# Substitutions in a minibinder against a Halopenitus glyoxalase superfamily protein

The target is a Glyoxalase/Bleomycin resistance protein/Dioxygenase superfamily protein from Halopenitus.

Target sequence: MDVPDVGIDVPEISQVALVVEDLEDAMERYRRILGIEPWDVYYVGPPEQEEATYYGEPTEAAFEIGYAYLGDLEIEIIEPIEGNSVHRDFLDERGEGIHHLACFAFDDVYDVVESFENAGIPVVQSGTWHDTHYLYFDTRDRMNGVYFETLAGGEYDPGPDYVYPSETAAGPTDSE

Starting binder sequence: IAPSKAARERAKKGEREGFGLMTDEQAKEVRALFKEVKALARAGKSEEAKEIAKKAHDRVKEIKSQ

Predicted starting complex, target first:
Amino acid sequence: MDVPDVGIDVPEISQVALVVEDLEDAMERYRRILGIEPWDVYYVGPPEQEEATYYGEPTEAAFEIGYAYLGDLEIEIIEPIEGNSVHRDFLDERGEGIHHLACFAFDDVYDVVESFENAGIPVVQSGTWHDTHYLYFDTRDRMNGVYFETLAGGEYDPGPDYVYPSETAAGPTDSE
Amino acid sequence: IAPSKAARERAKKGEREGFGLMTDEQAKEVRALFKEVKALARAGKSEEAKEIAKKAHDRVKEIKSQ
Repeated sequence: MDVPDVGIDVPEISQVALVVEDLEDAMERYRRILGIEPWDVYYVGPPEQEEATYYGEPTEAAFEIGYAYLGDLEIEIIEPIEGNSVHRDFLDERGEGIHHLACFAFDDVYDVVESFENAGIPVVQSGTWHDTHYLYFDTRDRMNGVYFETLAGGEYDPGPDYVYPSETAAGPTDSE
Repeated sequence: IAPSKAARERAKKGEREGFGLMTDEQAKEVRALFKEVKALARAGKSEEAKEIAKKAHDRVKEIKSQ
């Protein structure tokens, strides 16, 4: 196996992300089986998503995404809705599964991108959602079919579009 | 794609009060709008899907401003 030395040290895995056909079905399964709840759900797409690129070409990719937290680990479940994306590619080629691992704790994301590119693993998808600049590397051939993701920015959060499961009228006033 | 650093810290603390004030009926309403977005997109009706997505976000903003 021809495996490059990228020359980075990953200080933590911040996120494990899945791609699924039906977000609500998946969130319910993880809630029922592992007790993972609540889920913050965001619709991510135009116009808030800007400069979205898929293999060097503009894309109008859109997703519905749920987030839950186990301590410091973020679980992300993504349902692709429209447009070209590495998430759509994954579903078409492999079905549902774990799509990527991510680290958001790098000191200098530009240095990370340069290190991957020098090793022959360029950014294959990127975009800007509000002030979050996400980037995907195609590590599938050497990382058991998973991509790697990082991001820069991310100081602004509009808040989720909704929380799953829904709460009773008494519940929402107590917590999210 | 990941929520912001602020979003992760807020979620770990359970601080959703400004964002989680939806009643069950409002949450069902918002979810139904996003289900409609997905159905329209699957049918190849991208412009209609974008219109409903905007409607959903406008409704969410209205709810959050209460």

All structures and binding effects described here were computed rather than measured, so however reasonable they seem, they remain predictions.

## F19Y+K38N

In the starting binder, which served as the reference, Phe19 lay against target Pro158, Gly159 and Pro160, while Lys38 formed salt bridges with target Glu64 and Glu79. The design scored far below the reference. Tyr19 kept the same partners, but Asn38 traded the salt bridges for hydrogen bonds to target Pro80 and Arg88. Removing a positive charge from this acidic patch was the likelier cause.

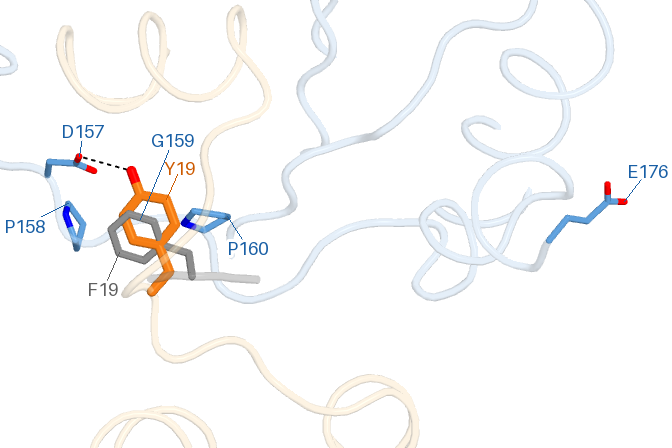
F19Y beside target Asp157 to Pro160, with the old side chain gray, the new one orange and target residues blue. These views use one predicted model apiece and draw its polar contacts as dashes; the text goes by what most predictions agree on, which may be fewer bonds.

## R8Y+V60L

Binder Arg8 rested on target Tyr69, Glu74 and Phe104, and Val60 on target Asp161. Predicted binding was sharply reduced. Tyr8 left Tyr69 for target Ser14 and Asp72, and Leu60 moved to target Tyr43. Either the rigid ring or the longer aliphatic side chain may have fitted poorly.

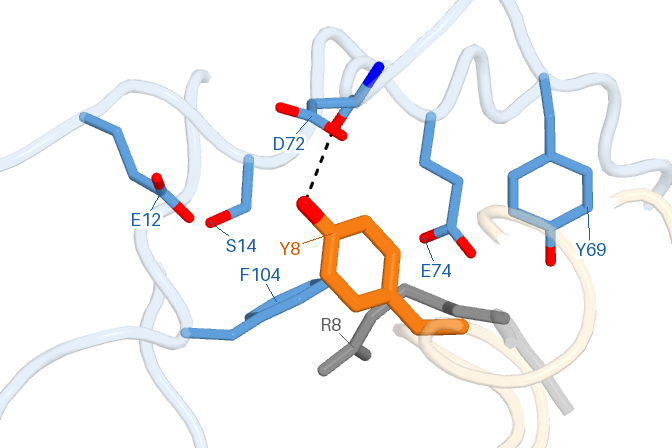
R8Y among target Ser14, Tyr69, Asp72, Glu74 and Phe104.

## D24N+V37M

Binder Asp24 hydrogen-bonded to the backbone of target Glu167 and Thr168, whereas Val37 only grazed target Tyr43. The pair was computed to be unfavorable. Asn24 held only Glu167, and Met37 reached target Tyr43 and Ile81. Binder Lys12 and His57 lost polar links, which may have outweighed the added packing.

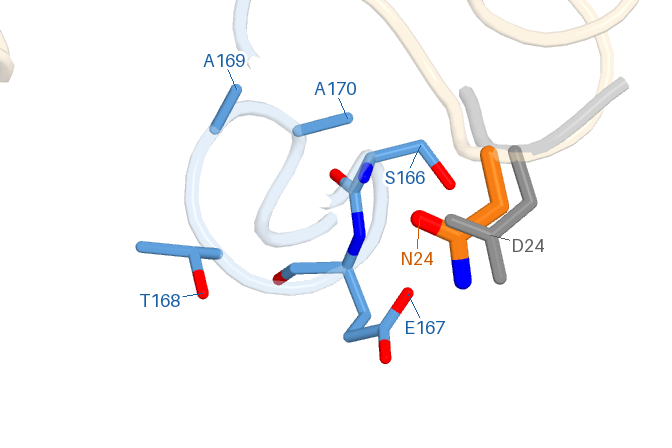
D24N near target Ser166, Glu167 and Thr168.

## F19S+D24N

This design again replaced binder Asp24, next to target Glu167 and Thr168, along with Phe19 on the target's Pro158 to Pro160 loop. Predicted binding was essentially unchanged. Ser19 touched target Val163, and the Asn24 backbone bonded to target Asp174. Neither original side chain seemed essential, which cast suspicion on V37M in the previous design.

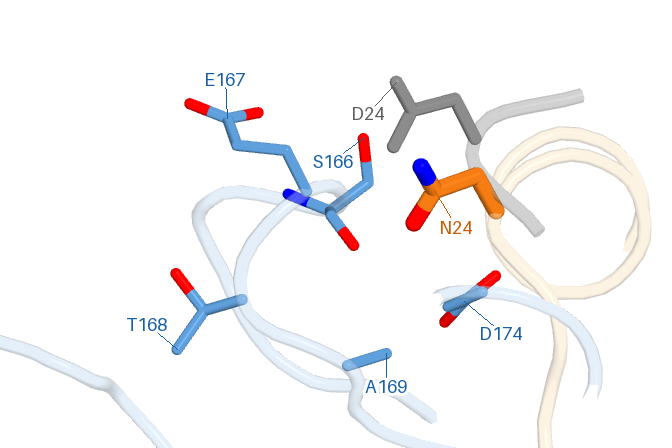
D24N with target Glu167, Thr168 and Asp174.

## A11L+A41L

Binder Ala11 sat against target Tyr69, and Ala41 against target Glu82. With leucine at both, the design underperformed in silico. The partners remained and Leu41 added target Ile81, but binder Arg31 lost its bond to target Ser166, and binder Phe34 left target Tyr162. The extra hydrophobic bulk may have disturbed the fit elsewhere.

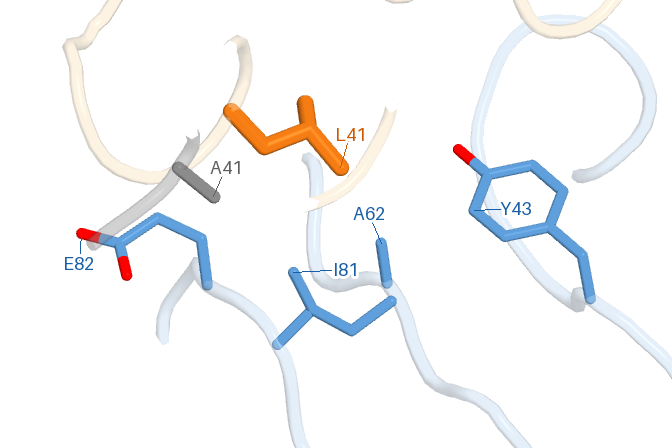
A41L next to target Ile81 and Glu82.

## E17Q+F19H

Binder Glu17 had no lasting partner, while Phe19 covered target Pro158 to Pro160. The design scored about level with the reference. Gln17 settled on target Gly159 and His19 turned toward target Pro38, suggesting that this binder loop could rearrange at little cost.

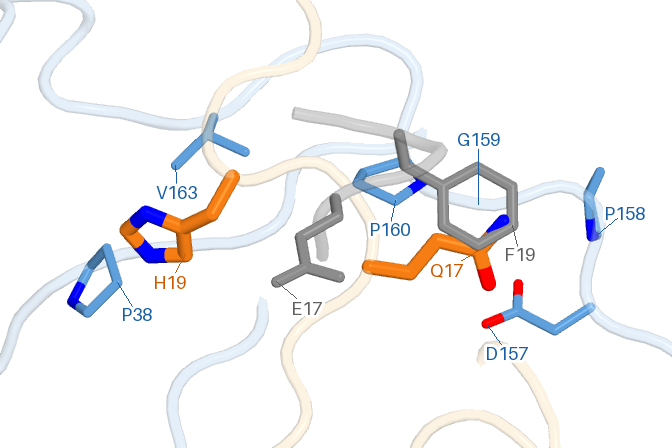
F19H and E17Q near target Pro38 and Gly159, with the old binder laid onto the new pose.

## K5F+R8A

Binder Lys5 shared a backbone hydrogen bond with target Gly154, and Arg8 touched target Tyr69, Glu74 and Phe104. The substitutions were computed to be neutral. Phe5 kept the bond, which needs no particular side chain, and also leaned on Gly154. Ala8 scarcely reached the target, so the arginine's packing appeared dispensable.

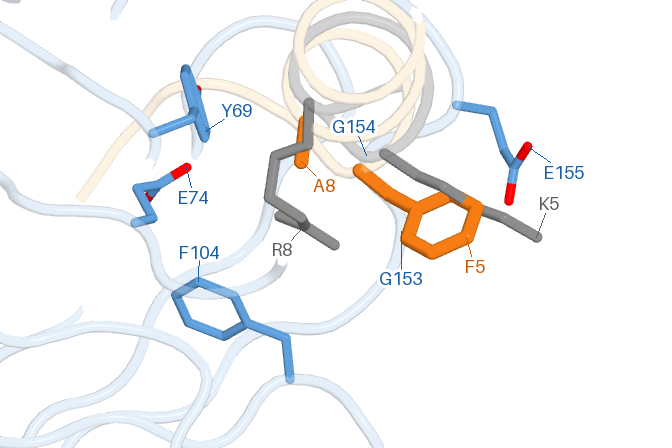
K5F and R8A with target Tyr69, Glu74, Phe104 and Gly154.

## P3Y+E17S

Binder Pro3 nestled against target Tyr42, Tyr67 and Glu74, while Glu17 lacked a stable contact. Predicted binding barely moved. Tyr3 shifted to target Phe104, Thr132 and Leu151, and Ser17 merely brushed target Asp157. Binder Ala2 took over the two target tyrosines, probably compensating for the proline.

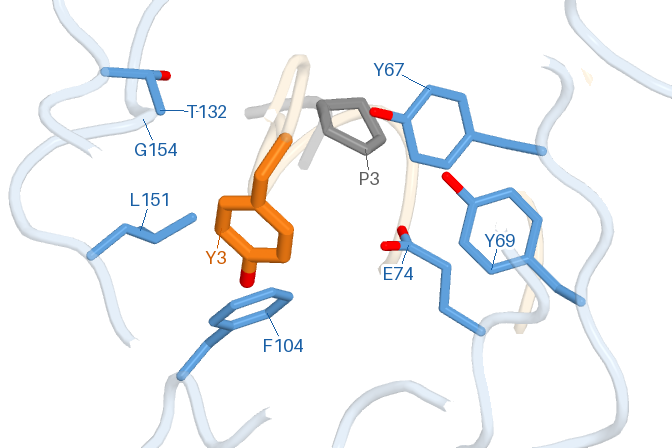
P3Y among target Tyr67, Phe104, Thr132 and Leu151.

## S4T+K12R

Binder Ser4 hydrogen-bonded to the backbone of target Tyr156, and Lys12 touched target Tyr69 and paired with target Asp72. The design performed like the reference in silico. Thr4 lost the hydrogen bond but reached target Trp129, while Arg12 touched Asp72 without a salt bridge. New packing may have offset the polar losses.

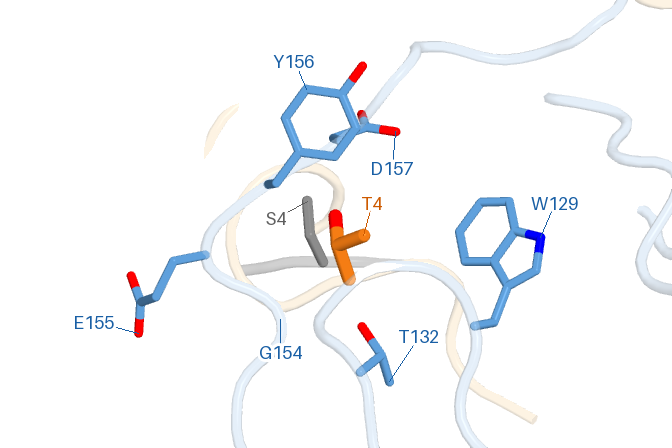
S4T beside target Trp129, Gly154, Tyr156 and Asp157.

## P3V+A41R

Binder Pro3 contacted target Tyr42, Tyr67 and Glu74, and Ala41 contacted target Glu82. No clear change in predicted binding followed, although the pose shifted. Val3, similarly small and nonpolar, retained both tyrosines. Arg41 lay along target Glu82 and Gly83 without forming a salt bridge, so its charge apparently added little.

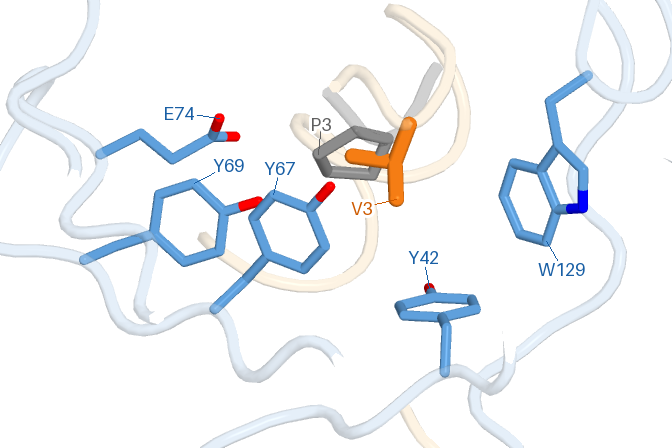
P3V against target Tyr42 and Tyr67.

## K35H+A53L

Binder Lys35 formed a salt bridge with target Glu24, and Ala53 touched target Tyr43. This design scored on a par with the reference. His35 found no regular partner, and Leu53 stayed on Tyr43 while binder His57 left it. A new salt bridge from binder Arg10 to target Asp40 may have balanced the losses.

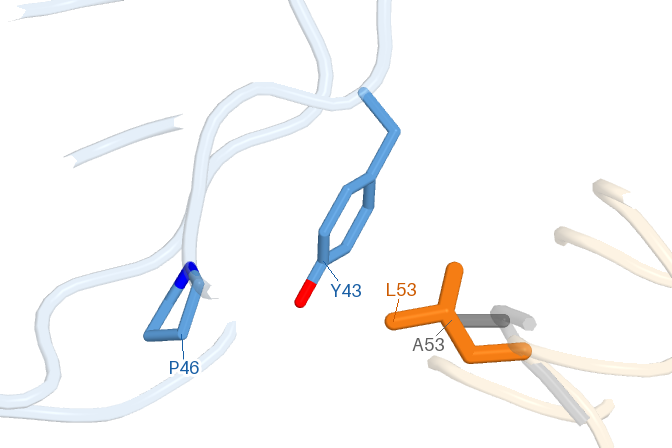
A53L near target Tyr43 and Pro46.

## R8Q+L21E

Binder Arg8 spanned target Tyr69, Glu74 and Phe104, whereas Leu21 had no persistent contact. Predicted binding stayed about the same. Gln8 kept only Tyr69 and Glu21 remained unengaged, further suggesting that position 8 did not need a positive charge.

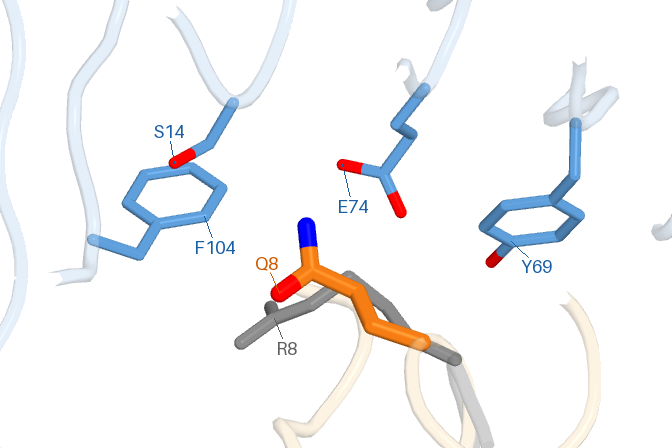
R8Q with target Tyr69, Glu74 and Phe104.

## A49E+K64Q

Binder Ala49 lay just within reach of target Glu82, and Lys64 hydrogen-bonded to the backbone of target Pro158, Gly159 and Pro160. The design scored below the reference. Glu49 brought a like charge close to Glu82, which lost its bond to binder Ser46, and Gln64 held only Pro160. Both repulsion and weaker backbone anchoring could have contributed.

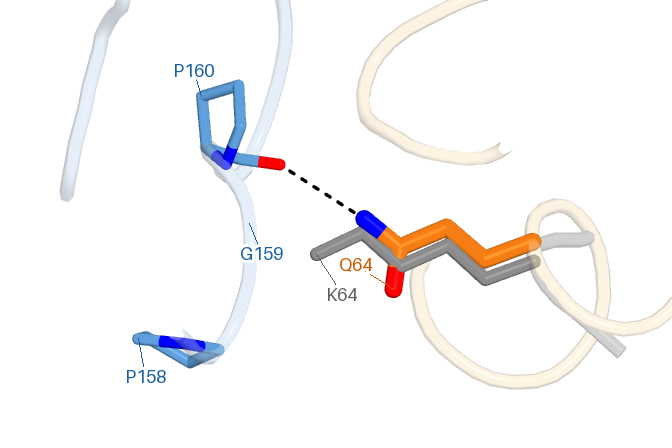
K64Q beside target Pro158, Gly159 and Pro160.

## R8E+A27G

Here binder Arg8, on target Tyr69, Glu74 and Phe104, was replaced together with Ala27, which touched target Ser166. The computed effect was negligible. Glu8 still rested on Tyr69, and Gly27 lost steady contact. Even charge reversal was tolerated at position 8, and the alanine's methyl group evidently supplied little.

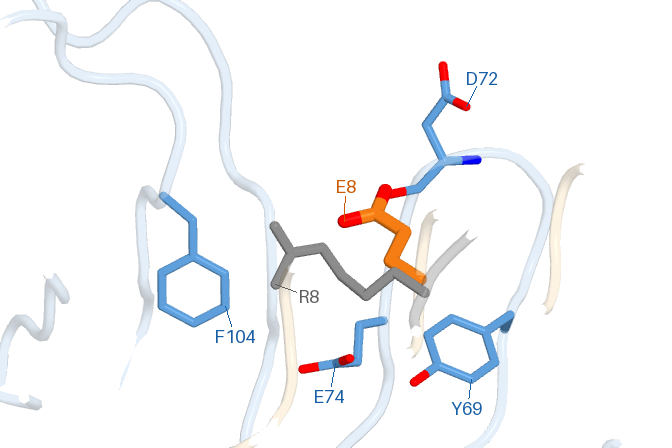
R8E near target Tyr69, Asp72, Glu74 and Phe104.

## M22L+F34R

Binder Met22 leaned on target Tyr162, and Phe34 on target Tyr43, Asp161 and Tyr162. The design outperformed the reference in silico and replaced it. In a shifted pose, Leu22 made a backbone hydrogen bond with target Asp161, while Arg34 stayed on Tyr43 and formed salt bridges with target Glu64 and Asp161. Arginine plausibly suited this mixed aromatic and acidic surface, though the substitutions were not tested separately.

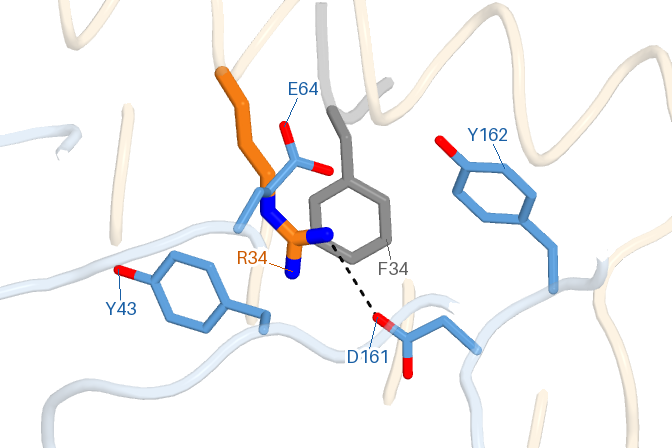
F34R among target Tyr43, Glu64, Asp161 and Tyr162.

## F19Y+E36R

In the new reference, binder Phe19 touched target Gly159 and Pro160, and Glu36 had no consistent partner. Predicted binding was improved, and both substitutions were carried forward. Tyr19 added a hydrogen bond to target Asp157. Arg36 stayed unengaged, but its charge may have complemented the acidic target from a distance. Tyrosine's acceptability here also pointed to K38N as the earlier liability, although the pose had since changed.

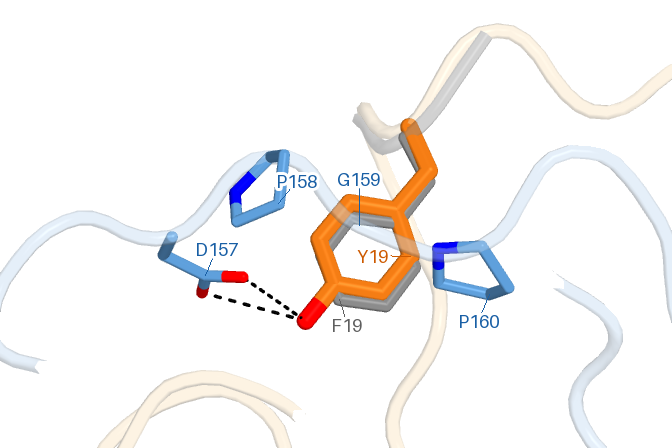
F19Y alongside target Asp157 to Pro160.

## A27F+A41D

Binder Ala27 now sat on target Tyr162, with Ala41 still on target Glu82. The pair was computed to be favorable, and this design became the reference. Phe27 spread across target Glu24, Val41 and Tyr162. Asp41, despite the like charge of Glu82, bonded to the backbone of target Gly83 and formed a salt bridge with target Arg88, links that leucine and arginine had not made. Either substitution, or both, could explain the gain.

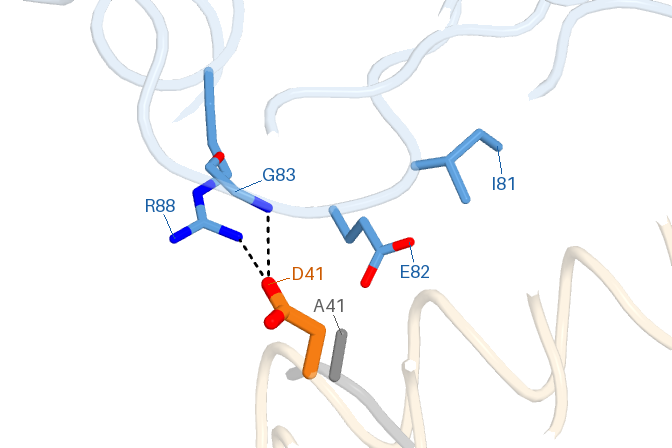
A41D with target Glu82, Gly83 and Arg88.

## F27Y+R42K

Binder Phe27 covered target Glu24, Val41 and Tyr162, while Arg42 paired with target Asp92 close to the like-charged target Arg88. Predicted binding was effectively unchanged, so the reference was retained. Tyr27 kept the packing and hydrogen-bonded to target Glu64, and Lys42 switched to target Glu21. These conservative replacements seemed to yield an equivalent set of interactions.

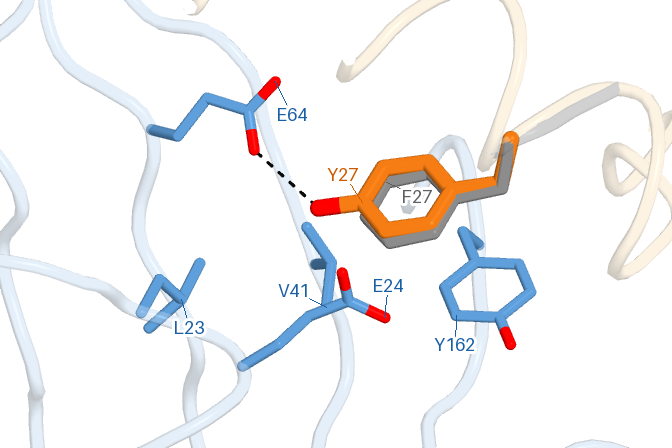
F27Y among target Glu24, Val41, Glu64 and Tyr162.

## The resulting binder

The best design carried F19Y+M22L+A27F+F34R+E36R+A41D. It scored far above the starting binder, and its interface was predicted with confidence.

Final binder sequence: IAPSKAARERAKKGEREGYGLLTDEQFKEVRALRKRVKALDRAGKSEEAKEIAKKAHDRVKEIKSQ

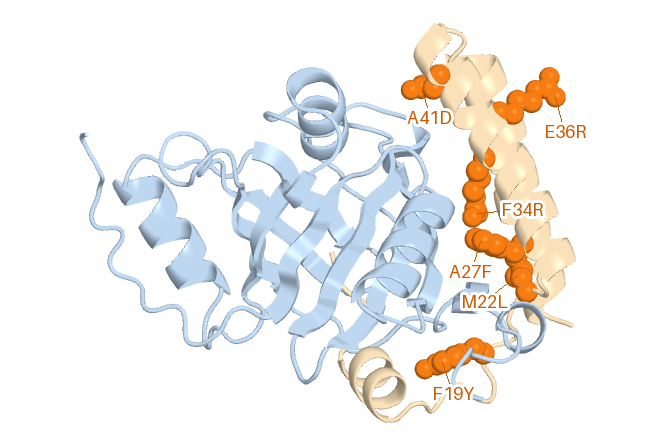
The final complex, with the target pale blue, the binder pale orange and the side chains that differ from the start as orange spheres.

## What the predictions favored against this target

The predictions favored positive side chains along the binder's second helix. In the final model, binder Arg31, Arg34, Lys35 and Lys38 engaged an acidic patch formed by target Asp22, Glu24, Glu64 and Glu79. Charge was best matched locally, since binder Asp41 paired with target Arg88 and binder Arg42 with target Asp92.

An aromatic ring suited binder position 27, over target Val41 and Tyr162. The target's Pro158 to Asp161 stretch accommodated the ring of binder Tyr19, the backbone of Leu22 and the amine of Lys64, although Tyr19's hydrogen bond to target Asp157 did not persist. Binder Ile1, never substituted, anchored the N-terminus through backbone bonds to target Gln15, Tyr67, Tyr136 and Glu149. Binder positions 3, 5 and 17 tolerated varied side chains, as did position 8 apart from the design with tyrosine.

The predictions argued against removing the lysines at binder positions 38 and 64, placing an acid at position 49, or adding hydrophobic bulk at positions 8, 11, 37, 41 and 60. Because every substitution was made as part of a pair, these assignments to single positions remain inferences.